The site on this SpoVG family protein from Sulfurihydrogenibium poses a problem of mixed chemistry. Aromatic and aliphatic side chains lie among lysines and arginines, beside a glycine-containing loop with accessible backbone groups. A binder must cover nonpolar surface while accommodating charges and hydrogen-bonding groups that water would otherwise satisfy.

The target sequence is: MKVTQVNLFPFNTGRIGGRVRAVAEVVLDDLILIRDIKLIESKHGGLFLSFPKKRSGNKFVDVVEILENQQLEQIRRAVVDKYKEMMDVKPEENID

The starting design, a helical minibinder of 77 residues, is: SWYERSREYFLNNFEDIAESVYAVNLEMELEAARGGSEGEKRRIEERYERKYQRRLQNAERLKALYERDFEEMRRAQ

A model of the two together, with the target as the first chain:
């Protein structure tokens, strides 16, 4: 499947002890919208995704899983590329 | 701007985001303990549940602190 849209909501979760850098929404083939994807910075500076979960008792279980690794990498790259694009283009660029 | 959209999203969904952050952190620690006992895994789960419940008890205060952080970031623009 093809990533046809990425919406990204960057924020700082440090106060709640998180390495979450953004929440993302991804549209696949203009047909499937997946919400609540978390963009996470590893201790080594890499960026990876966590897909939506729900609480089941005192555990969390995935609601969405991407079973094919190449598809997972396509989604991760699309989200990471969007994140880097947004972080490199600052809103105050036109103030000069 | 994307700052304002992110602020609205974060503050309107704070409890869900906080739960998601603790779910991610728990998953990462359980993965690091993959070779451990069921008792060790249960202790990790219980520790993270206590942290999560403590954050919920302080949710209004935490939201207010994040509102200040967003305001500071906006003014720095």
């Amino acid at each position: 499947m093809k990533v046809t849209q990425v919406n990204l909501f960057p924020f700082n979760t440090g106060r709640i002890g998180g390495r979450v850098r953004a929440v993302a929404e991804v549209v696949l083939d203009d047909l499937i919208l997946i919400r609540d994807i978390k963009l996470i910075e590893s201790k080594h500076g890499g960026l990876f995704l966590s897909f939506p979960k729900k609480r089941s008792g005192n555990k969390f279980v995935d609601v969405v899983e991407i079973l094919e690794n190449q598809q997972l990498e396509q989604i991760r790259r699309a989200v990471v590329d969007k994140y880097k694009e947004m972080m490199d283009v600052k809103p105050e660029e036109n103030i000069d | 701007s994307w700052y304002e959209r992110s602020r609205e999203y974060f503050l309107n969904n704070f409890e869900d985001i906080a739960e998601s952050v603790y779910a991610v952190n728990l998953e990462m620690e359980l993965e690091a303990a993959r070779g451990g006992s069921e008792g060790e895994k249960r202790r990790i789960e219980e520790r993270y549940e206590r942290k999560y419940q403590r954050r919920l008890q302080n949710a209004e205060r935490l939201k207010a602190l994040y509102e200040r952080d967003f305001e500071e970031m906006r003014r720095a623009q």

All structures and effects on binding described here are computed, and none is measured. Each mutant is compared with the parent sequence, meaning the best design up to that point. Substitutions always refer to the binder.

## Mutant 1: S20A and A23Q

S20A with A23Q has a predicted consequence for complex formation: a gain. Both lie in helix 1. Q23 keeps the alanine's contact with target F60, reaches target K53 and hydrogen bonds to target S50, while A20 rests against target K38 as the serine does. Binder R55 also gains a hydrogen bond to the backbone of target I16. The longer reach of glutamine plausibly helps, although neither substitution is tested alone. Both are carried forward.

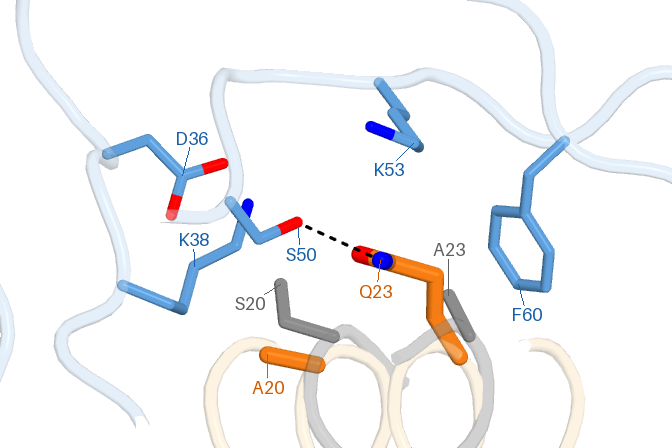
A23Q and S20A near target K38, S50, K53 and F60, with old side chains in gray, new ones in orange and target residues in blue. Here and below, any dashes link polar atoms that lie close in one sampled model; the description keeps to bonds found in a majority of the models.

## Mutant 2: Y66F

The thing to know about Y66F is that it strengthens the modelled interaction with the target. The tyrosine, in helix 2, hydrogen bonds to the target backbone from N12 to R15. Phenylalanine gives up those bonds and the contact with target N12, lying instead against target T13, R15 and I16. Elsewhere, binder F14 leaves target I16, and binder E19 loses its salt bridge to target R55. One inference is that the hydroxyl's bonds do not repay the cost of removing it from water. Y66F joins the parent sequence.

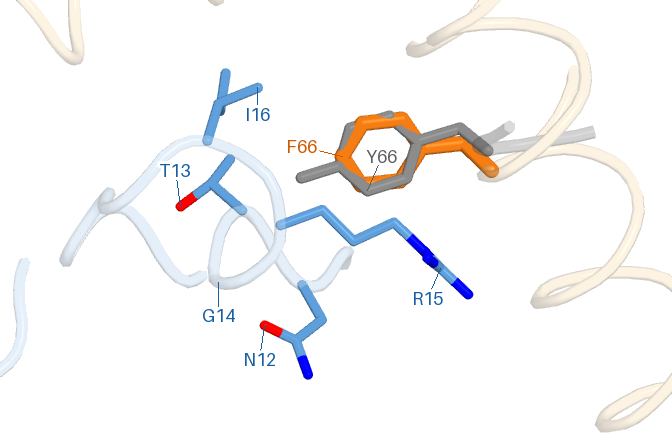
Y66F beside the target loop from N12 to I16.

## Mutant 3: W2Q and A32E

W2Q with A32E is likely a large setback. At the start of helix 1, tryptophan covers target P10, M86 and M87, whereas glutamine reaches only M86. E32 forms a salt bridge with target K43, where alanine has no lasting contact. The new charge pair evidently fails to rescue the combination, and the parent sequence stands.

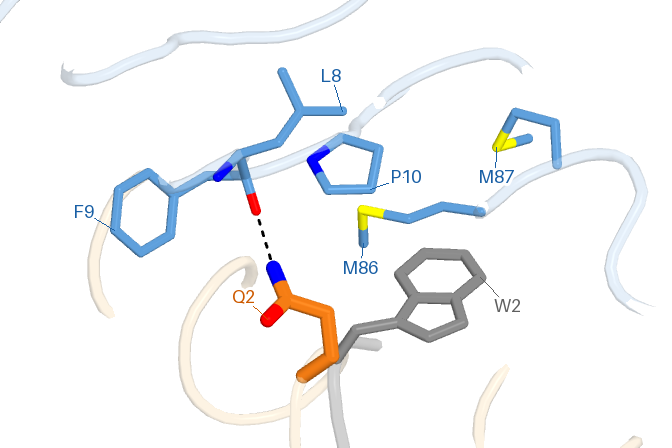
W2Q with target L8, F9, P10, M86 and M87.

## Mutant 4: W2Q and L65A

For W2Q with L65A, the computed consequence for complex formation is a loss. Q2 again gives up target P10 and M87. In helix 2, A65 still meets target R15, but with a smaller side chain, and binder E19 regains its salt bridge to target R55. Reduced nonpolar coverage at either position could be responsible, and neither substitution is kept.

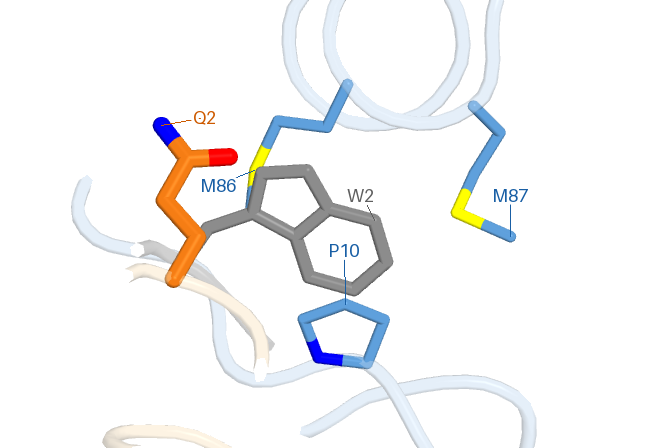
W2Q beside target P10, M86 and M87.

## Mutant 5: A20T and V21H

The main point about A20T with V21H is that the pair greatly weakens the predicted interaction. T20 adds a hydrogen bond to target K38. H21 bonds to the backbone of target G17 and stays against G18, but abandons the valine's contacts with target T13 and I16. Binder N25 loses its own bond to G17, while binder M28 and L65 part from target R19 and R15, respectively. The larger side chains may unseat the loop, at a cost exceeding the value of the new bonds.

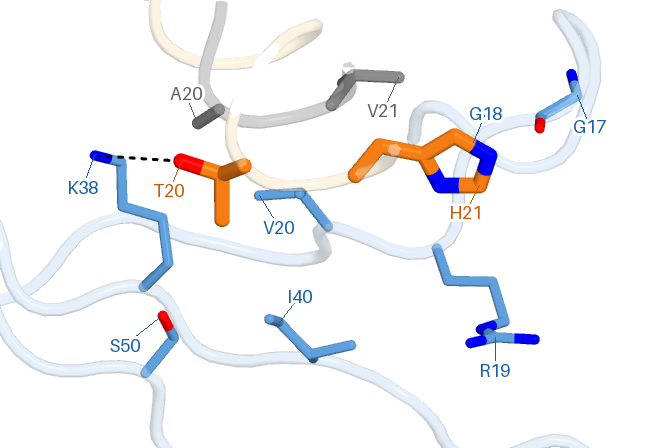
V21H and A20T with target G17 to V20, K38, I40 and S50.

## Mutant 6: W2Q

W2Q alone is likely a setback. Contact with target P10 and M87 disappears, leaving M86, and nothing changes elsewhere. This isolates position 2 and suggests that the broad indole ring suits the proline and methionine patch better than a flexible amide does. Because mutant 3 fares worse still, A32E probably adds a penalty there despite its salt bridge.

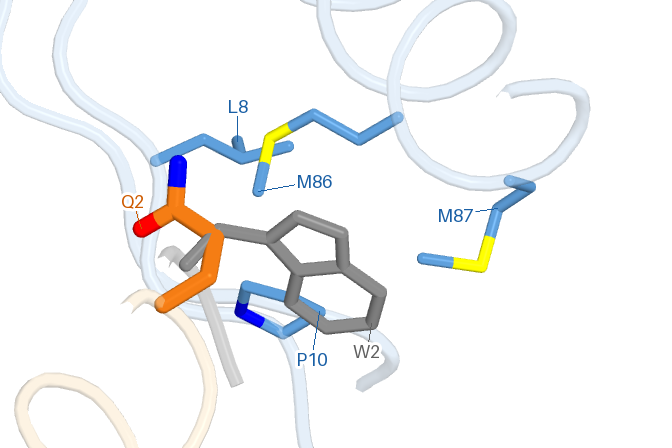
W2Q with target L8, P10, M86 and M87.

## Mutant 7: Q57R

Q57R makes essentially no difference to predicted complex formation. Neither side chain at this helix 2 position engages the target steadily, which fits the neutral result. Binder Y22 gains a contact with target R55 without evident benefit, and the parent sequence retains glutamine.

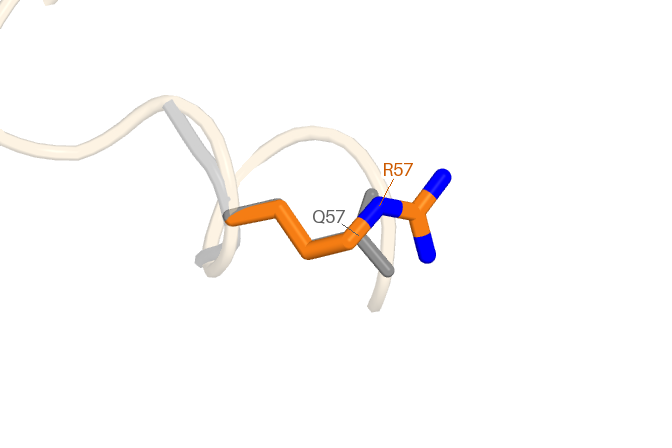
Q57R, with no target residue near enough to be drawn.

## Mutant 8: L65A

The thing to know about L65A is that it weakens the computed interaction. Both leucine and alanine touch target R15, so the contacts alone do not explain the loss. Arginine has a hydrocarbon stem beneath its charged tip, and leucine presumably covers more of it. L65 stays.

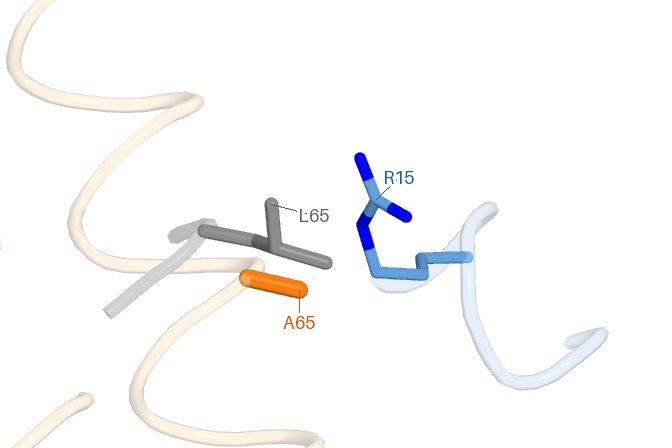
L65A next to target R15.

## Mutant 9: W2Q and A18L

W2Q with A18L is likely a setback. Q2 finds a hydrogen bond to the backbone of target L8, but again loses target P10 and M87, and binder S6 no longer bonds to the P10 backbone. Position 18, in helix 1, only grazes target I16 as either alanine or leucine. The extra bulk thus appears to offer little in exchange for the tryptophan.

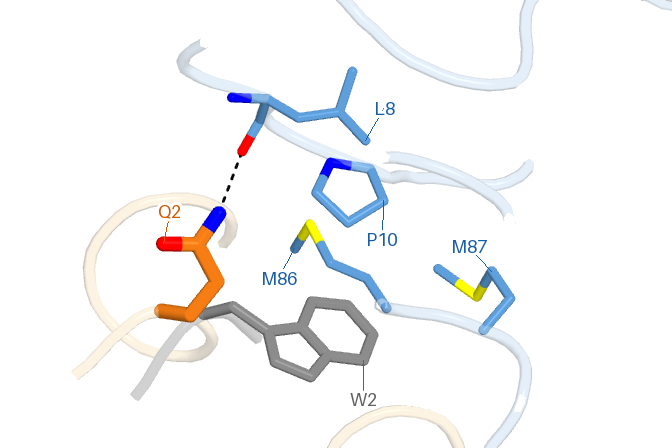
W2Q among target L8, P10, M86 and M87.

## Mutant 10: Y48E and M73A

For Y48E with M73A, the predicted consequence for complex formation is a gain. Neither helix 2 position has a persistent target contact before or after substitution. Elsewhere, binder Y9 picks up target F11 and binder V21 loses target I16. These shifts do not clearly explain the result; an indirect effect on the binder's fold or charge is possible. Both substitutions enter the parent sequence, with their separate contributions unresolved.

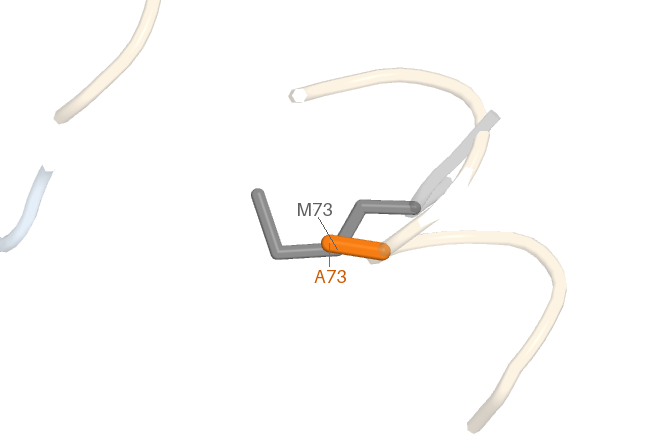
M73A, with no target residue close enough to appear.

## Mutant 11: N25H and F66W

The main point about N25H with F66W is that the pair sharply weakens the modelled interaction. In helix 1, H25 exchanges the asparagine's bond to the backbone of target G17 for one to the backbone of target R19, and leans on G18. W66 bonds to the backbone of target N12 but forfeits the phenylalanine's contacts with target T13, R15 and I16. Binder S6 and E19 also lose target F9 and F60, respectively. Either replacement may be too large for its place along the loop.

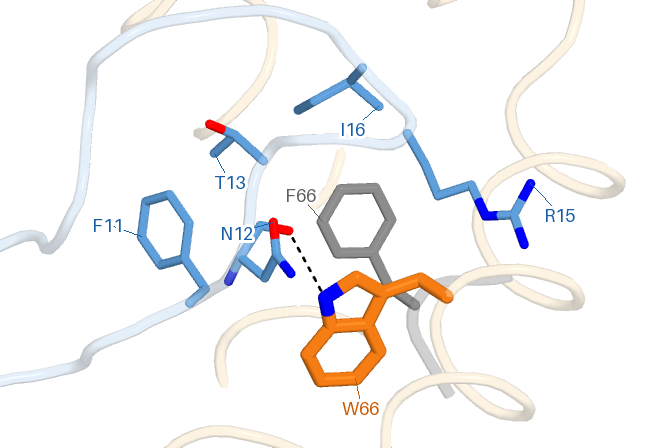
F66W with target F11, N12, T13, R15 and I16.

## Mutant 12: Y9T

Y9T is likely a severe setback. The tyrosine in helix 1 spans target F9, F11 and V23, whereas threonine reaches only F9. Binder S6 also loses contact with target F9, and binder Y22 loses a hydrogen bond to target R55. A short, branched side chain apparently cannot cover this hydrophobic cluster, and threonine is also less favorable in a helix.

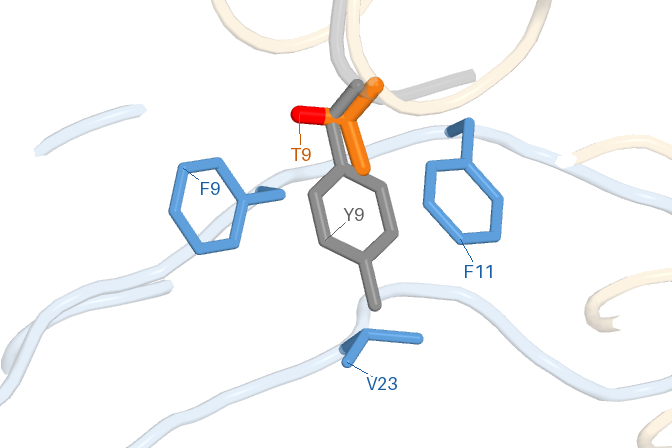
Y9T beside target F9, F11 and V23.

## Mutant 13: A20I and L65I

A20I with L65I has a computed consequence for complex formation: a large loss. The isoleucines keep the same partners, target K38 and R15, respectively. Target R55, however, loses its bonds to binder Y22 and E49 and pairs with binder E19, while binder D69 adds packing against target R15. Branching close to the backbone may alter how the helices sit. Mutant 5 also places a branched residue at position 20 and fares poorly, but neither mutant isolates it.

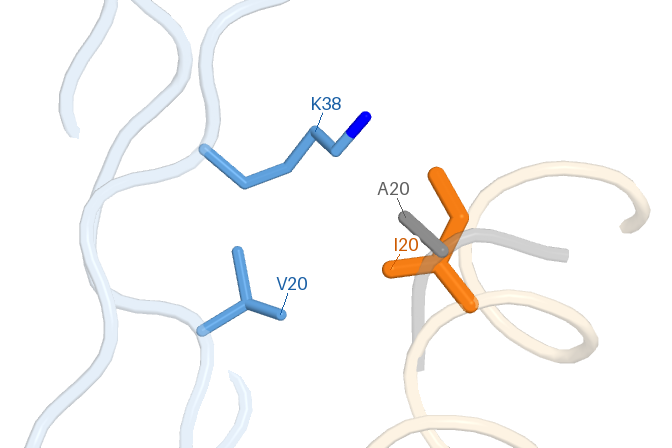
A20I near target V20 and K38.

## Mutant 14: R5Q and N25L

What matters about R5Q with N25L is that the pair weakens the predicted interaction. In helix 1, Q5 settles against target F9, which the arginine only brushes. L25 cannot form the side-chain hydrogen bond to the backbone of target G17 and scarcely meets the loop. Binder V21 and R55 also lose packing against target G18 and I16, respectively. Loss of the polar anchor is a plausible cause, although R5Q may contribute.

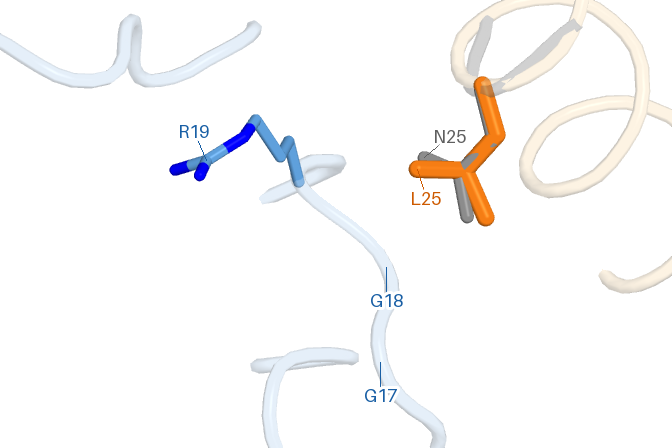
N25L with target G17, G18 and R19.

## Mutant 15: F10L and E27F

F10L with E27F is likely a setback. Both lie in helix 1. L10 maintains contact with target F11, but F27 finds no stable partner, whereas the glutamate lightly touches target K53 and F60. Binder Y9 loses target F11, and binder Y22 loses its hydrogen bond to target R55. The cost could come from removing an aromatic pairing, from removing a negative charge near lysine, or from both.

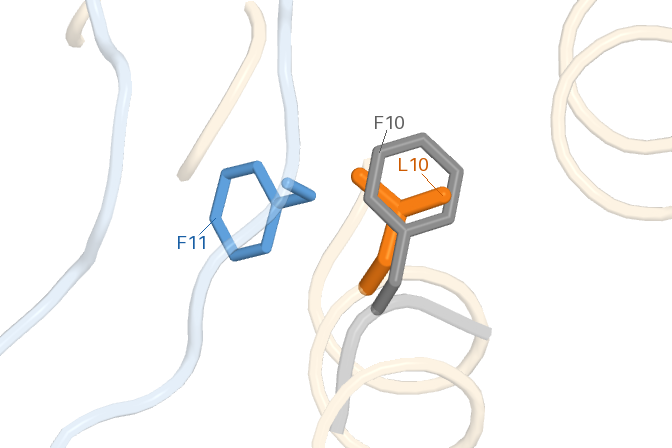
F10L beside target F11.

## Mutant 16: D69Y

For D69Y, the expected consequence for complex formation is a large loss. The aspartate in helix 2 forms a salt bridge with target R15. Tyrosine instead lies against target N12, as binder F66 now also does, and the bond from binder Y22 to target R55 disappears. The added contacts seem a poor substitute for a charged partner to R15.

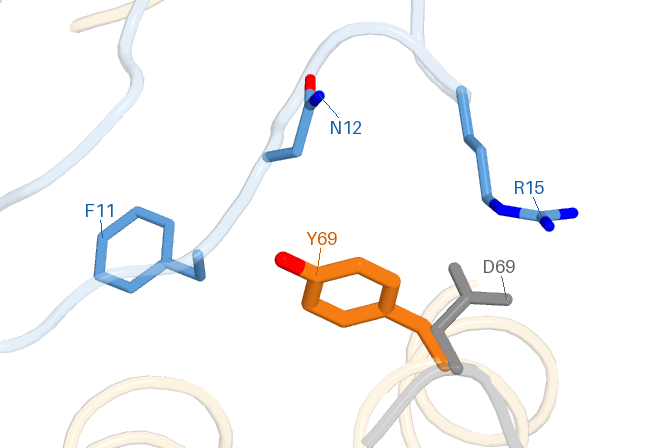
D69Y with target F11, N12 and R15.

## Mutant 17: N25P

The thing to know about N25P is that it greatly weakens the predicted interaction. Asparagine bonds to the backbone of target G17, but the proline mutant cannot be placed reliably, so its contacts are unknown. Proline has no hydrogen-bond donor and tends to kink helices, so it may disturb both the loop contact and helix 1 itself.

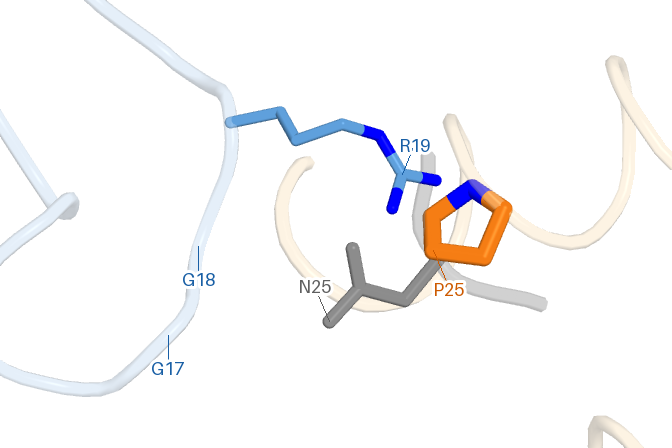
N25P with target G17, G18 and R19.

## Mutant 18: Y22F and V24A

Y22F with V24A is likely a wash. In helix 1, F22 loses the hydrogen bond to target R55 but keeps its ring against target R55 and F60, and A24 still touches target I40. Binder V21 gains target I16 and V20, while binder Y9 loses target F11. The hydroxyl and the valine's bulk seem dispensable together, though opposing effects could cancel. Neither substitution is adopted.

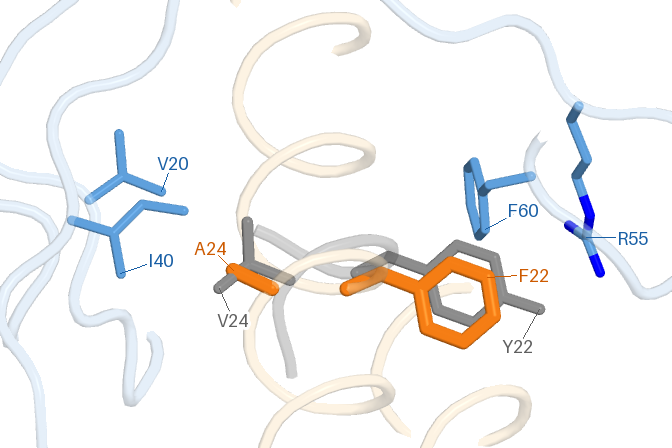
Y22F and V24A with target V20, I40, R55 and F60.

## The resulting design and the target's preferences

The best design overall is mutant 10, which carries S20A, A23Q, Y48E, Y66F and M73A. It is predicted to be far better than the starting design, and its interface is modelled with confidence.

Its sequence is: SWYERSREYFLNNFEDIAEAVYQVNLEMELEAARGGSEGEKRRIEEREERKYQRRLQNAERLKALFERDFEEARRAQ

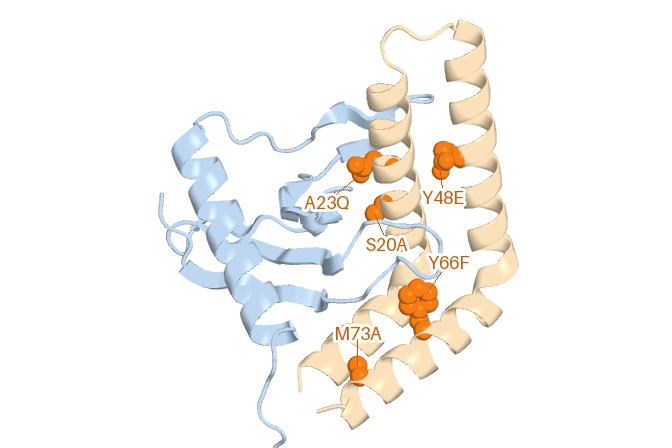
The whole final complex, with the target in pale blue, the binder in pale orange and side chains that differ from the start as orange spheres.

The predictions favor large aromatic side chains early in helix 1: W2 over target P10, M86 and M87, and Y9 across target F9, F11 and V23. Paired substitutions give less direct support for F10 against target F11, a small A20 at target K38, a compact V21 at the loop, and Q23 reaching target S50, K53 and F60. At binder position 25, asparagine bonded to the backbone of target G17 fares better than every mutant that replaces it.

In helix 2, the predictions favor surrounding target R15 with complementary chemistry: leucine at 65, phenylalanine rather than tyrosine at 66, and a negatively charged aspartate at 69. E48 and A73 are favored as a pair, without steady target contacts.

The changes to avoid are shrinking binder positions 2, 9 or 65, replacing the charge at 69 with an aromatic ring, placing proline at 25, and probably adding bulk at 20, 21, 25 or 66. In these models, a new hydrogen bond or salt bridge seldom compensates for lost nonpolar packing.